# Reshaping a nanobody against an RlpA-like barrel

Let's begin with the surface our binder covers: a patch of short strands and loops, where leucines, prolines and exposed backbone lie alongside a pair of aspartates. It belongs to an RlpA-like protein with a double-psi beta-barrel domain, from a fungus of the order Agaricales.

Here is the target: MPLSFSQEFSATWYTPNGGLGACGAPLQNIEHVVALSSDQYAEGSSCGRRVRVDYKENFVVATVGDLCPGCGPNGLDLTSSAFEKLASLDDGRILVAWHYE

And here is the starting nanobody: QVQLQESGGGLVQPGGSLRLSCAASGSIFSILVVGWYRQAPGKQRELVAAISSAGITYYADSVKGRFTISRDNAKNTVYLQMNSLKPEDTAVYYCTAFLSAYEPPYWGQGTQVTVSS

The two are predicted to dock like this:
């Protein structure tokens, strides 16, 4: 599938370390999970949806499992394992394209 | 601020049932994730069950099929129905509530559940 760069948004990473996410399940760092900004989290209606995130030649599919209260509009916070599919954790913050699948 | 109060613990025989309640103060209860943790003497706390603000539930493997979590936002209360209780379910049960994994949870005081002959 060809990728389009119409808009890019901030993506960071975090380590929930087994903590409960806003969607009601414990979140392990090895799982590919995304925490969404409040606007995209939509009071839980996005829970369980799959998100494709693209960065350069890399991509990852992550499942919505949490709310990121500090993310700006359309911002993503990925589990460290998911972020590593896109870039080194040392990069910290990258600009990505993403969409729901 | 959210304050949580557990109730419904007690002594029960193996195979019996108990219903725990977690009542919360505060207007934001309906948007919180609520979980039940338990801690047996000498062990770390472990997650038992949780329910999201949207009603999505999670259960630890050790309690699946025996425990049911539910919420009543009109009463600011979450329930844990515990059926087919076993001695290994003996623990202090804690209610916890929070917005997301980014924030420290609010904790209740705990309620003792003892399953023995």
């Amino acid at each position: 599938m060809p990728l389009s760069f119409s808009q890019e948004f901030s993506a960071t990473w975090y380590t929930p370390n087994g903590g409960l996410g806003a969607c009601g399940a414990p979140l392990q760092n090895i799982e590919h999970v995304v925490a969404l900004s409040s606007d995209q989290y939509a009071e839980g209606s996005s829970c369980g949806r799959r998100v494709r995130v693209d960065y350069k030649e890399n991509f990852v599919v992550a499942t919505v499992g949490d709310l990121c209260p500090g993310c700006g509009p359309n911002g993503l916070d990925l589990t460290s394992s998911a972020f590593e599919k896109l870039a080194s954790l040392d990069d910290g913050r990258i600009l990505v394209a993403w969409h729901y699948e | 601020q959210v304050q949580l109060q557990e109730s419904g613990g007690g002594l029960v025989q193996p195979g019996g049932s108990l219903r725990l309640s977690c009542a919360a103060s505060g207007s934001i209860f309906s948007i919180l994730v609520v979980g039940w943790y338990r801690q047996a003497p000498g062990k770390q706390r472990e997650l038992v069950a949780a329910i999201s603000s949207a009603g999505i539930t999670y259960y630890a493997d050790s309690v699946k099929g025996r425990f049911t979590i539910s919420r009543d936002n009109a009463k600011n209360t979450v329930y844990l129905q515990m059926n087919s209780l076993k001695p290994e379910d003996t623990a202090v049960y804690y209610c916890t509530a929070f917005l997301s994994a980014y924030e420290p949870p609010y904790w209740g005081q705990g309620t003792q559940v003892t399953v023995s002959s």

Residues are numbered sequentially along each chain, not by an antibody scheme. Every structure and verdict you'll meet is a computed prediction, not a laboratory measurement. Each trial makes one swap in the nanobody and compares it with the parent, our best design so far.

## Trial 1: S100N

We start in CDR3, where S100 rests against the target's L67 and hydrogen-bonds to its backbone. Carrying S100N, the modelled complex appears more stable than the parent, so we keep the swap.

Yet the asparagine only grazes the target, around L20 to A22, D66, L67 and P69, and the binder's L99 and Y102 both let go of L67. These contacts don't explain the gain.

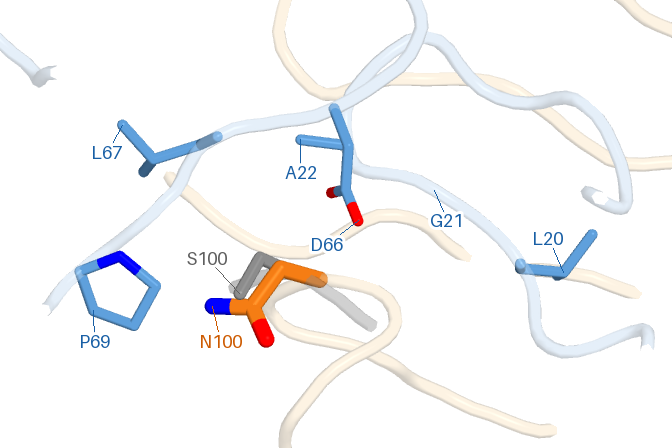
S100N near target L20, A22, D66, L67 and P69, with the old side chain gray, the new one orange and target residues blue. These views use one predicted model apiece and draw its polar contacts as dashes; a bond that most other predictions lack is treated as absent in the text.

## Trial 2: S52Y

Over in CDR2, S52 sits against the target's C23. S52Y is a large predicted loss for binding.

No reliable pose emerges, so we can only suspect that a rigid ring doesn't fit here.

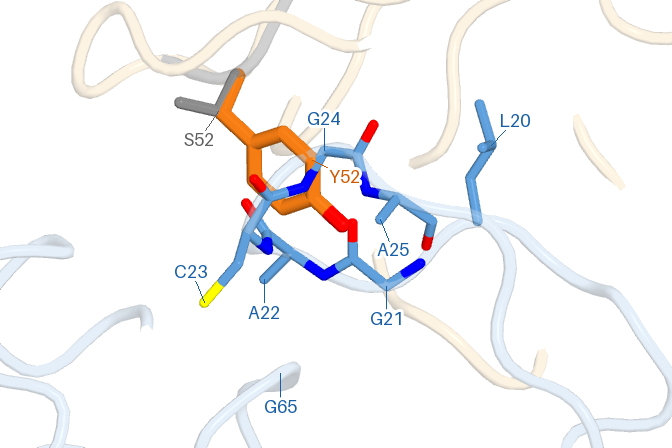
S52Y laid onto the parent's pose, beside target L20 through A25.

## Trial 3: S52M

Now the same serine, against target C23, becomes methionine. The S52M variant is predicted to bind about equally, and the parent stays.

Methionine keeps the C23 contact while its neighbors trade partners: the binder's Y37 reaches target L20 as L47 and A50 leave it. Perhaps a flexible, unbranched chain can bend to fit.

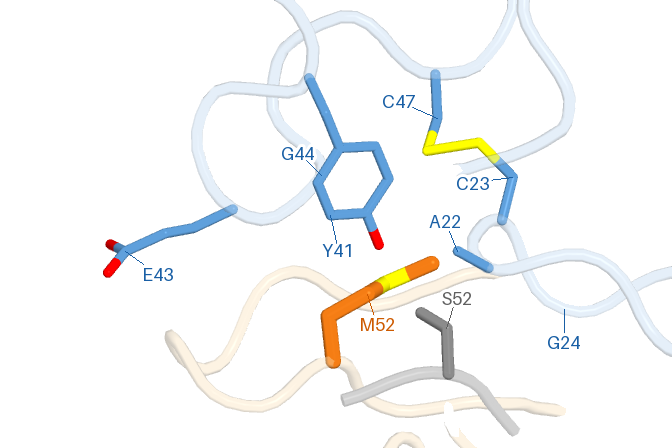
S52M with target A22, C23, Y41, E43 and C47.

## Trial 4: A101G

A101, in CDR3, touches target G19, and its backbone hydrogen-bonds to target L20 and D66. With A101G, the computed complex appears far less stable than the parent.

Glycine holds only the D66 bond. The methyl group probably both fills space and steadies the backbone for pairing with L20.

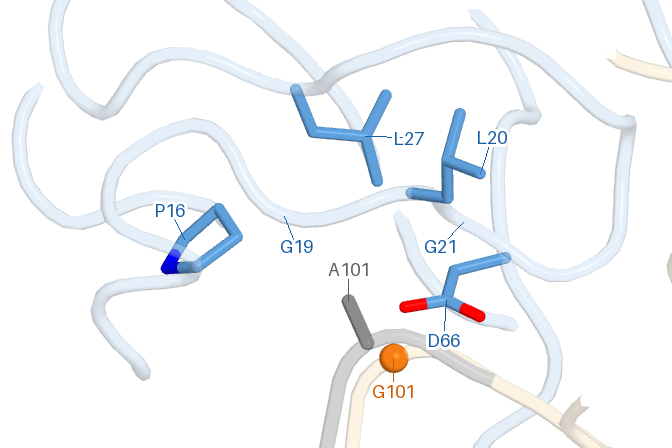
A101G with target P16, G19, L20 and D66.

## Trial 5: Y102R

Next door, Y102 lies against target Y14, A35, C68, P69 and D77, and hydrogen-bonds to that aspartate. Y102R is a predicted gain for binding, and it joins S100N in the parent.

Arginine keeps Y14 and forms a salt bridge with D77, while the binder's N100 picks up a hydrogen bond to the backbone of target L67. The charge pairing and the new bond may together outweigh the lost packing.

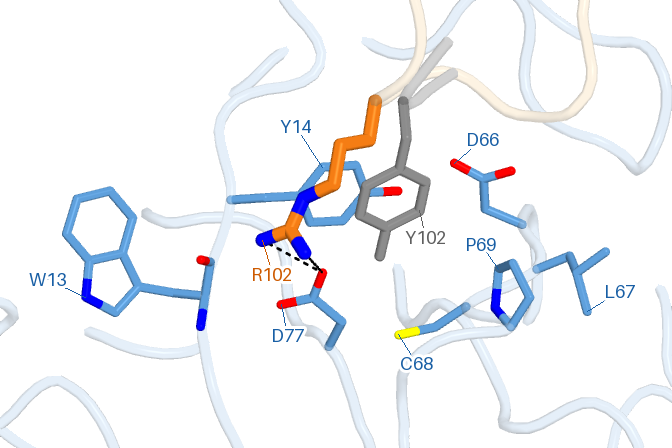
Y102R with target Y14, C68, P69 and D77.

## Trial 6: L99R

L99, also in CDR3, just brushes target A22, L67 and P69. The L99R variant probably binds worse, by the prediction.

Arginine leans on P69, but the binder's N100 loses its bond to target L67. A long, charged chain may disturb the loop in this largely nonpolar corner.

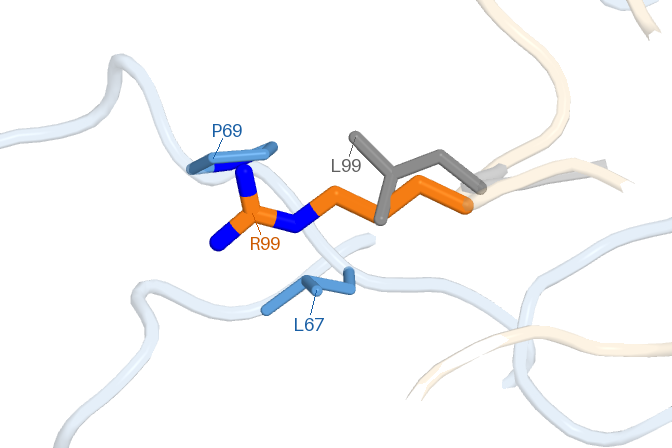
L99R with target L67 and P69.

## Trial 7: V33S

Let's move to CDR1, where V33 nestles against target L20 and A22. Carrying V33S, the modelled complex appears less stable than the parent.

Serine hydrogen-bonds to the A22 backbone but gives up valine's packing, and the binder's A50 also leaves target L20. That leucine seems to favor a nonpolar cover.

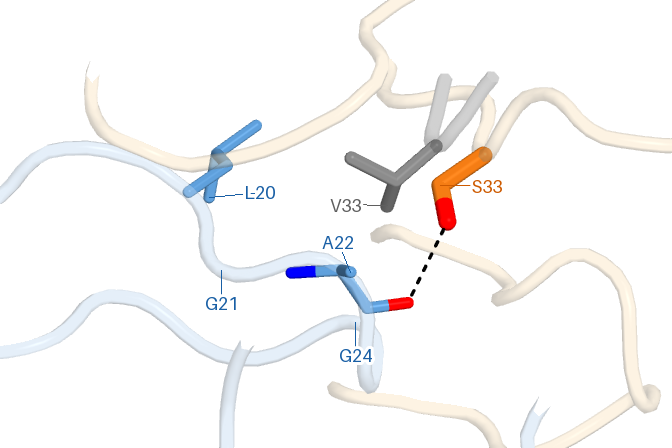
V33S with target L20, G21, A22 and G24.

## Trial 8: S52N

We return to S52 and its contact with target C23. S52N is a large computed loss for binding.

Asparagine keeps C23 and even bonds to the target's A22 backbone, but the binder's V33 and A50 come off target L20. Making room for the branched amide may cost more than its hydrogen bond earns.

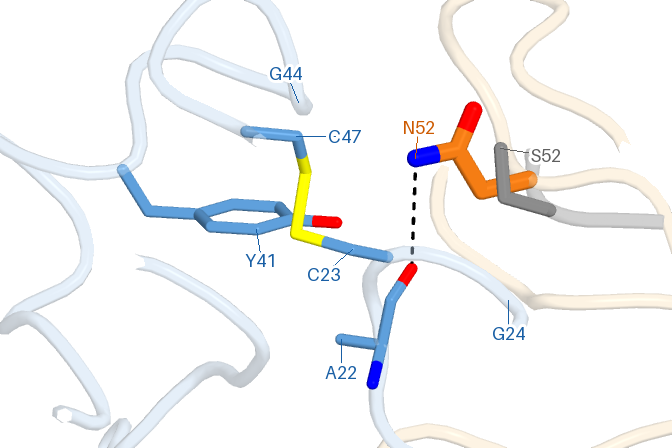
S52N with target A22, C23, G44 and C47.

## Trial 9: S52T

Threonine adds just a methyl group to that serine beside target C23. The S52T variant is predicted to bind far worse.

There is no trustworthy pose to inspect. Since methionine is tolerated, branching looks a likelier problem than size alone.

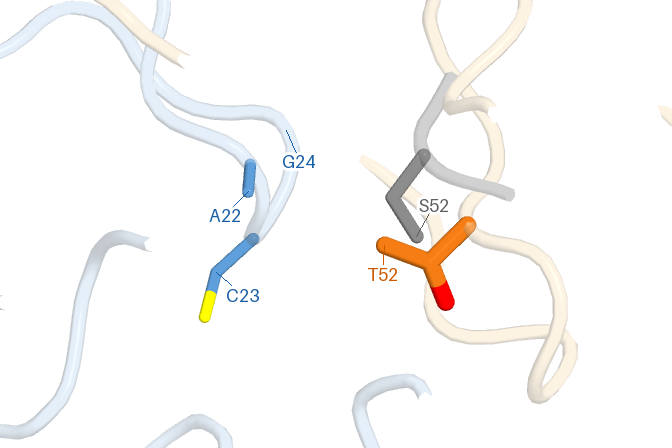
S52T with target A22, C23 and G24.

## Trial 10: N100H

In the parent, N100 hydrogen-bonds to the backbone of target L67. With N100H, the predicted complex appears far less stable.

Histidine finds no lasting contact and the pose shifts, taking the binder's A101 from target P16 and G19 over to L67 and P69. The ring probably can't take the amide's place.

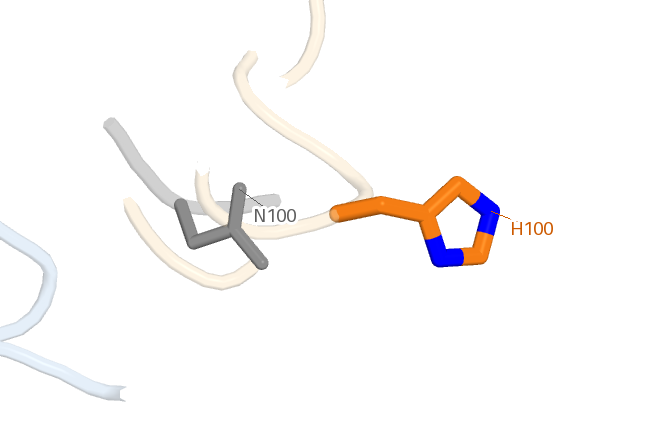
N100H, with the old binder laid onto the new pose and no target residue near enough to draw.

## Trial 11: R102N

R102 rests on target Y14 and pairs with D77. R102N is a large predicted loss for binding.

Asparagine keeps Y14 but has no salt bridge, and the binder's F98 and A101 lose target G19 and P16, respectively. In this parent, the charge pair may help hold the loop in position.

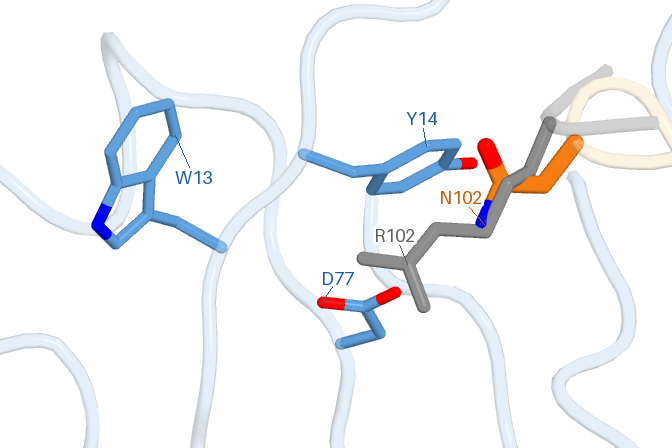
R102N with target W13, Y14 and D77.

## Trial 12: F98G

F98, in CDR3, lies against target G19 and L20. The F98G variant is predicted to bind better, and it becomes the parent.

Glycine makes no stable contact itself. Instead, the binder's L32 reaches target A22, which V33 releases, while Y37 meets target L20 and L99 meets L67. Removing the ring may let these neighbors settle, though some of the same contacts appear in losing variants too.

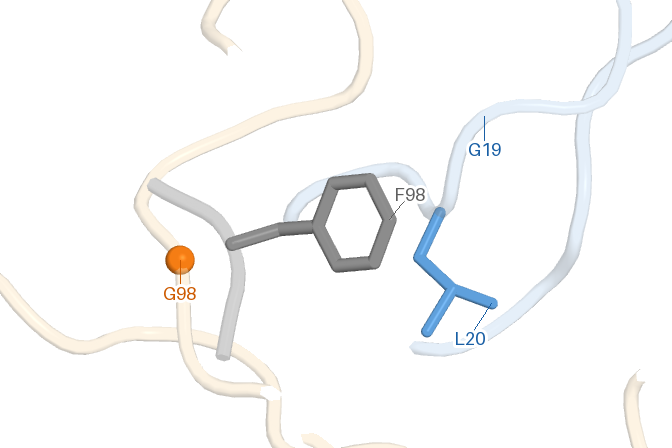
F98G with target G19 and L20.

## Trial 13: N100M

In this parent, N100 still bonds to the backbone of target L67. Carrying N100M, the computed complex appears less stable.

Methionine touches target P69, which the binder's L99 gives up. So one nonpolar contact replaces another, and the lost hydrogen bond probably goes unpaid.

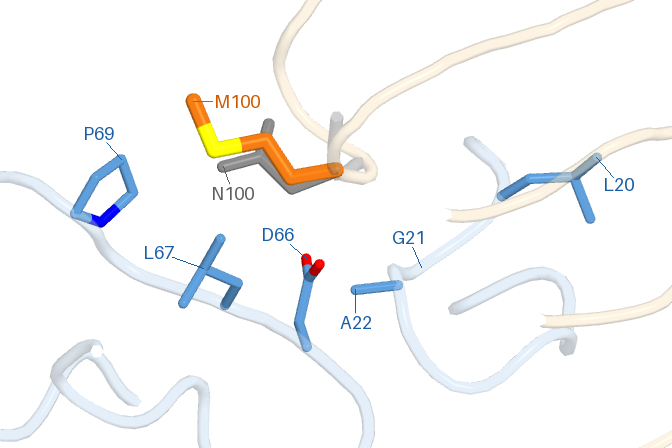
N100M with target A22, D66, L67 and P69.

## Trial 14: A101S

A101 now touches target P16 and G19, with its backbone bonded to L20 and D66. A101S is binding-neutral in the prediction, so we keep alanine.

Serine preserves those backbone bonds and adds hydrogen bonds to target Y14 and D66, but loses P16. The new bonds may only repay the cost of taking a hydroxyl out of water.

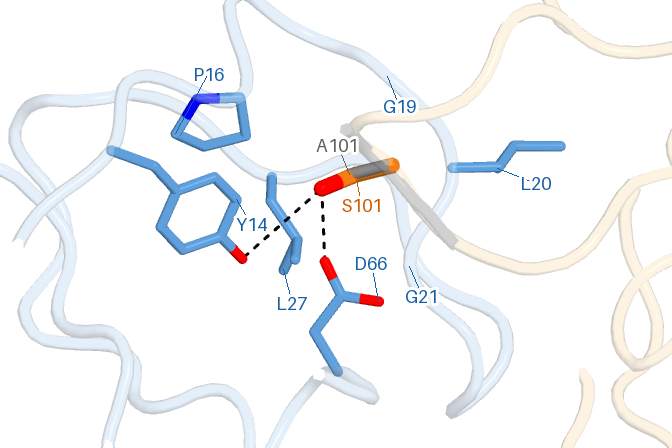
A101S with target Y14, P16, G19, L20 and D66.

## Trial 15: N100H

Histidine again replaces N100 and its bond to target L67, this time with F98G in place. The N100H variant is again expected to bind worse, though less drastically.

The ring touches target P69 without making the backbone bond. As with methionine, that seems a poor exchange.

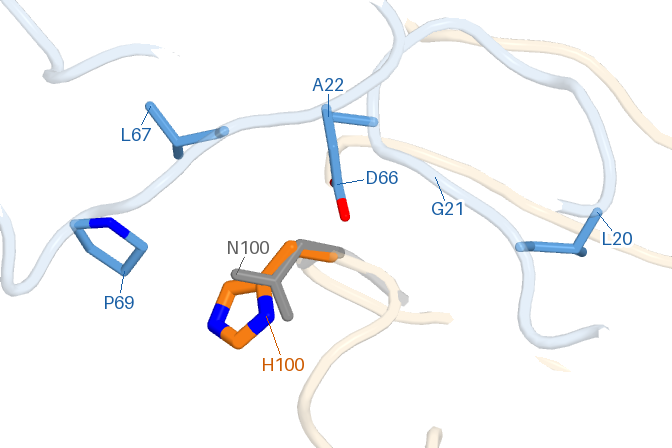
N100H with target A22, D66, L67 and P69.

## Trial 16: S52D

Here S52, against target C23, becomes aspartate. With S52D, the modelled complex appears far less stable than the parent.

The C23 contact survives, but the binder's L32, Y37 and I56 lose target A22, L20 and C47, respectively. Aspartate branches as asparagine does, and its charge may add to the misfit.

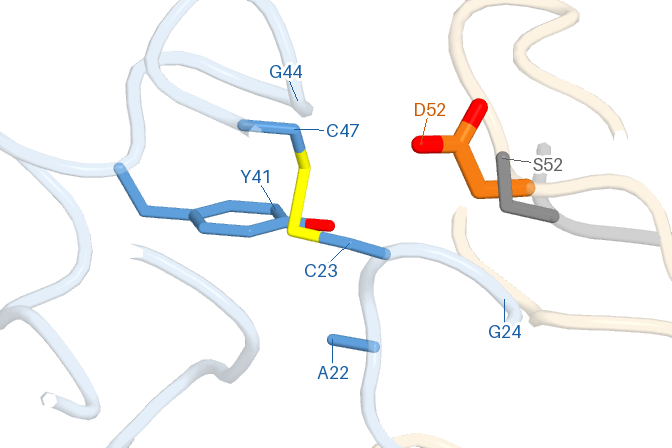
S52D with target A22, C23, Y41 and C47.

## Trial 17: R102N

We revisit R102, on target Y14 and paired with D77, now with F98G present. This time R102N is predicted to be binding-neutral, and arginine stays.

As before, asparagine keeps Y14 without the salt bridge, and this time the binder's L32 and Y37 lose target A22 and L20 while V33 regains A22. The bridge's value apparently depends on the surrounding loop, though the contacts don't show how.

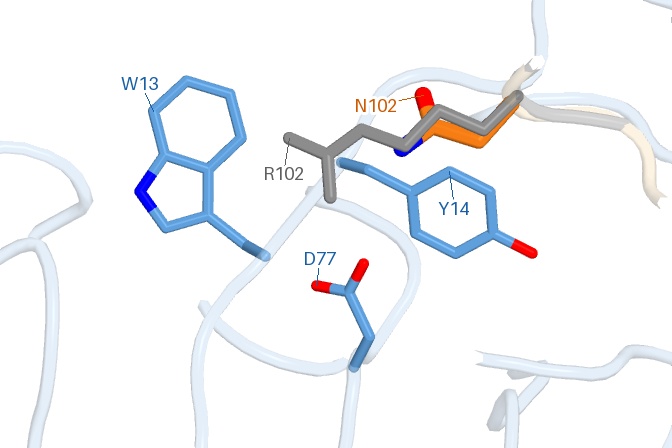
R102N with target W13, Y14 and D77.

## What this target wants

Our best design carries S100N, Y102R and F98G. It is predicted to bind far better than the start, with a confidently modelled interface.

Here is its sequence: QVQLQESGGGLVQPGGSLRLSCAASGSIFSILVVGWYRQAPGKQRELVAAISSAGITYYADSVKGRFTISRDNAKNTVYLQMNSLKPEDTAVYYCTAGLNAREPPYWGQGTQVTVSS

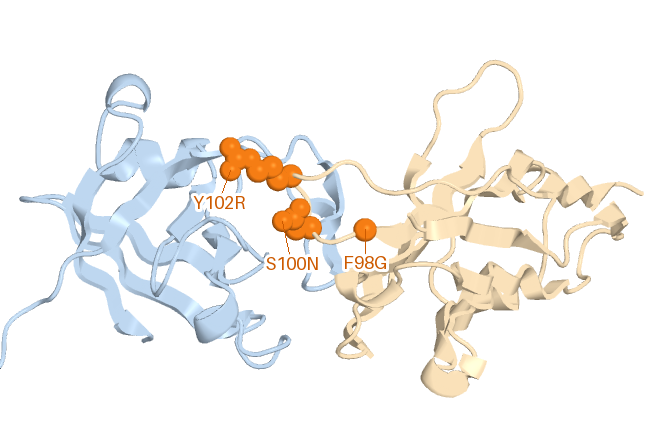
The whole final complex, with the target pale blue, the binder pale orange and the changed side chains as orange spheres.

The predictions favor a nonpolar cover for the target's L20, supplied by the binder's V33, Y37, L47 and A50. Around it, the binder's L32 meets target A22, Y41 and L67, I56 meets C47, and Y58 meets P26.

In CDR3, they favor glycine over phenylalanine at 98, leucine at 99 against target L67 and P69, and asparagine at 100 by the L67 backbone. Position 101 suits alanine or serine, with its backbone bonded to target L20 and D66. Arginine at 102, facing target Y14 and D77, is the safest choice, although asparagine matches it once F98G is present.

They disfavor serine at 33, arginine at 99, histidine or methionine at 100, and glycine at 101. And at 52, against target C23, they favor keeping serine: methionine is tolerated, but every branched or aromatic replacement tried brings a large predicted loss.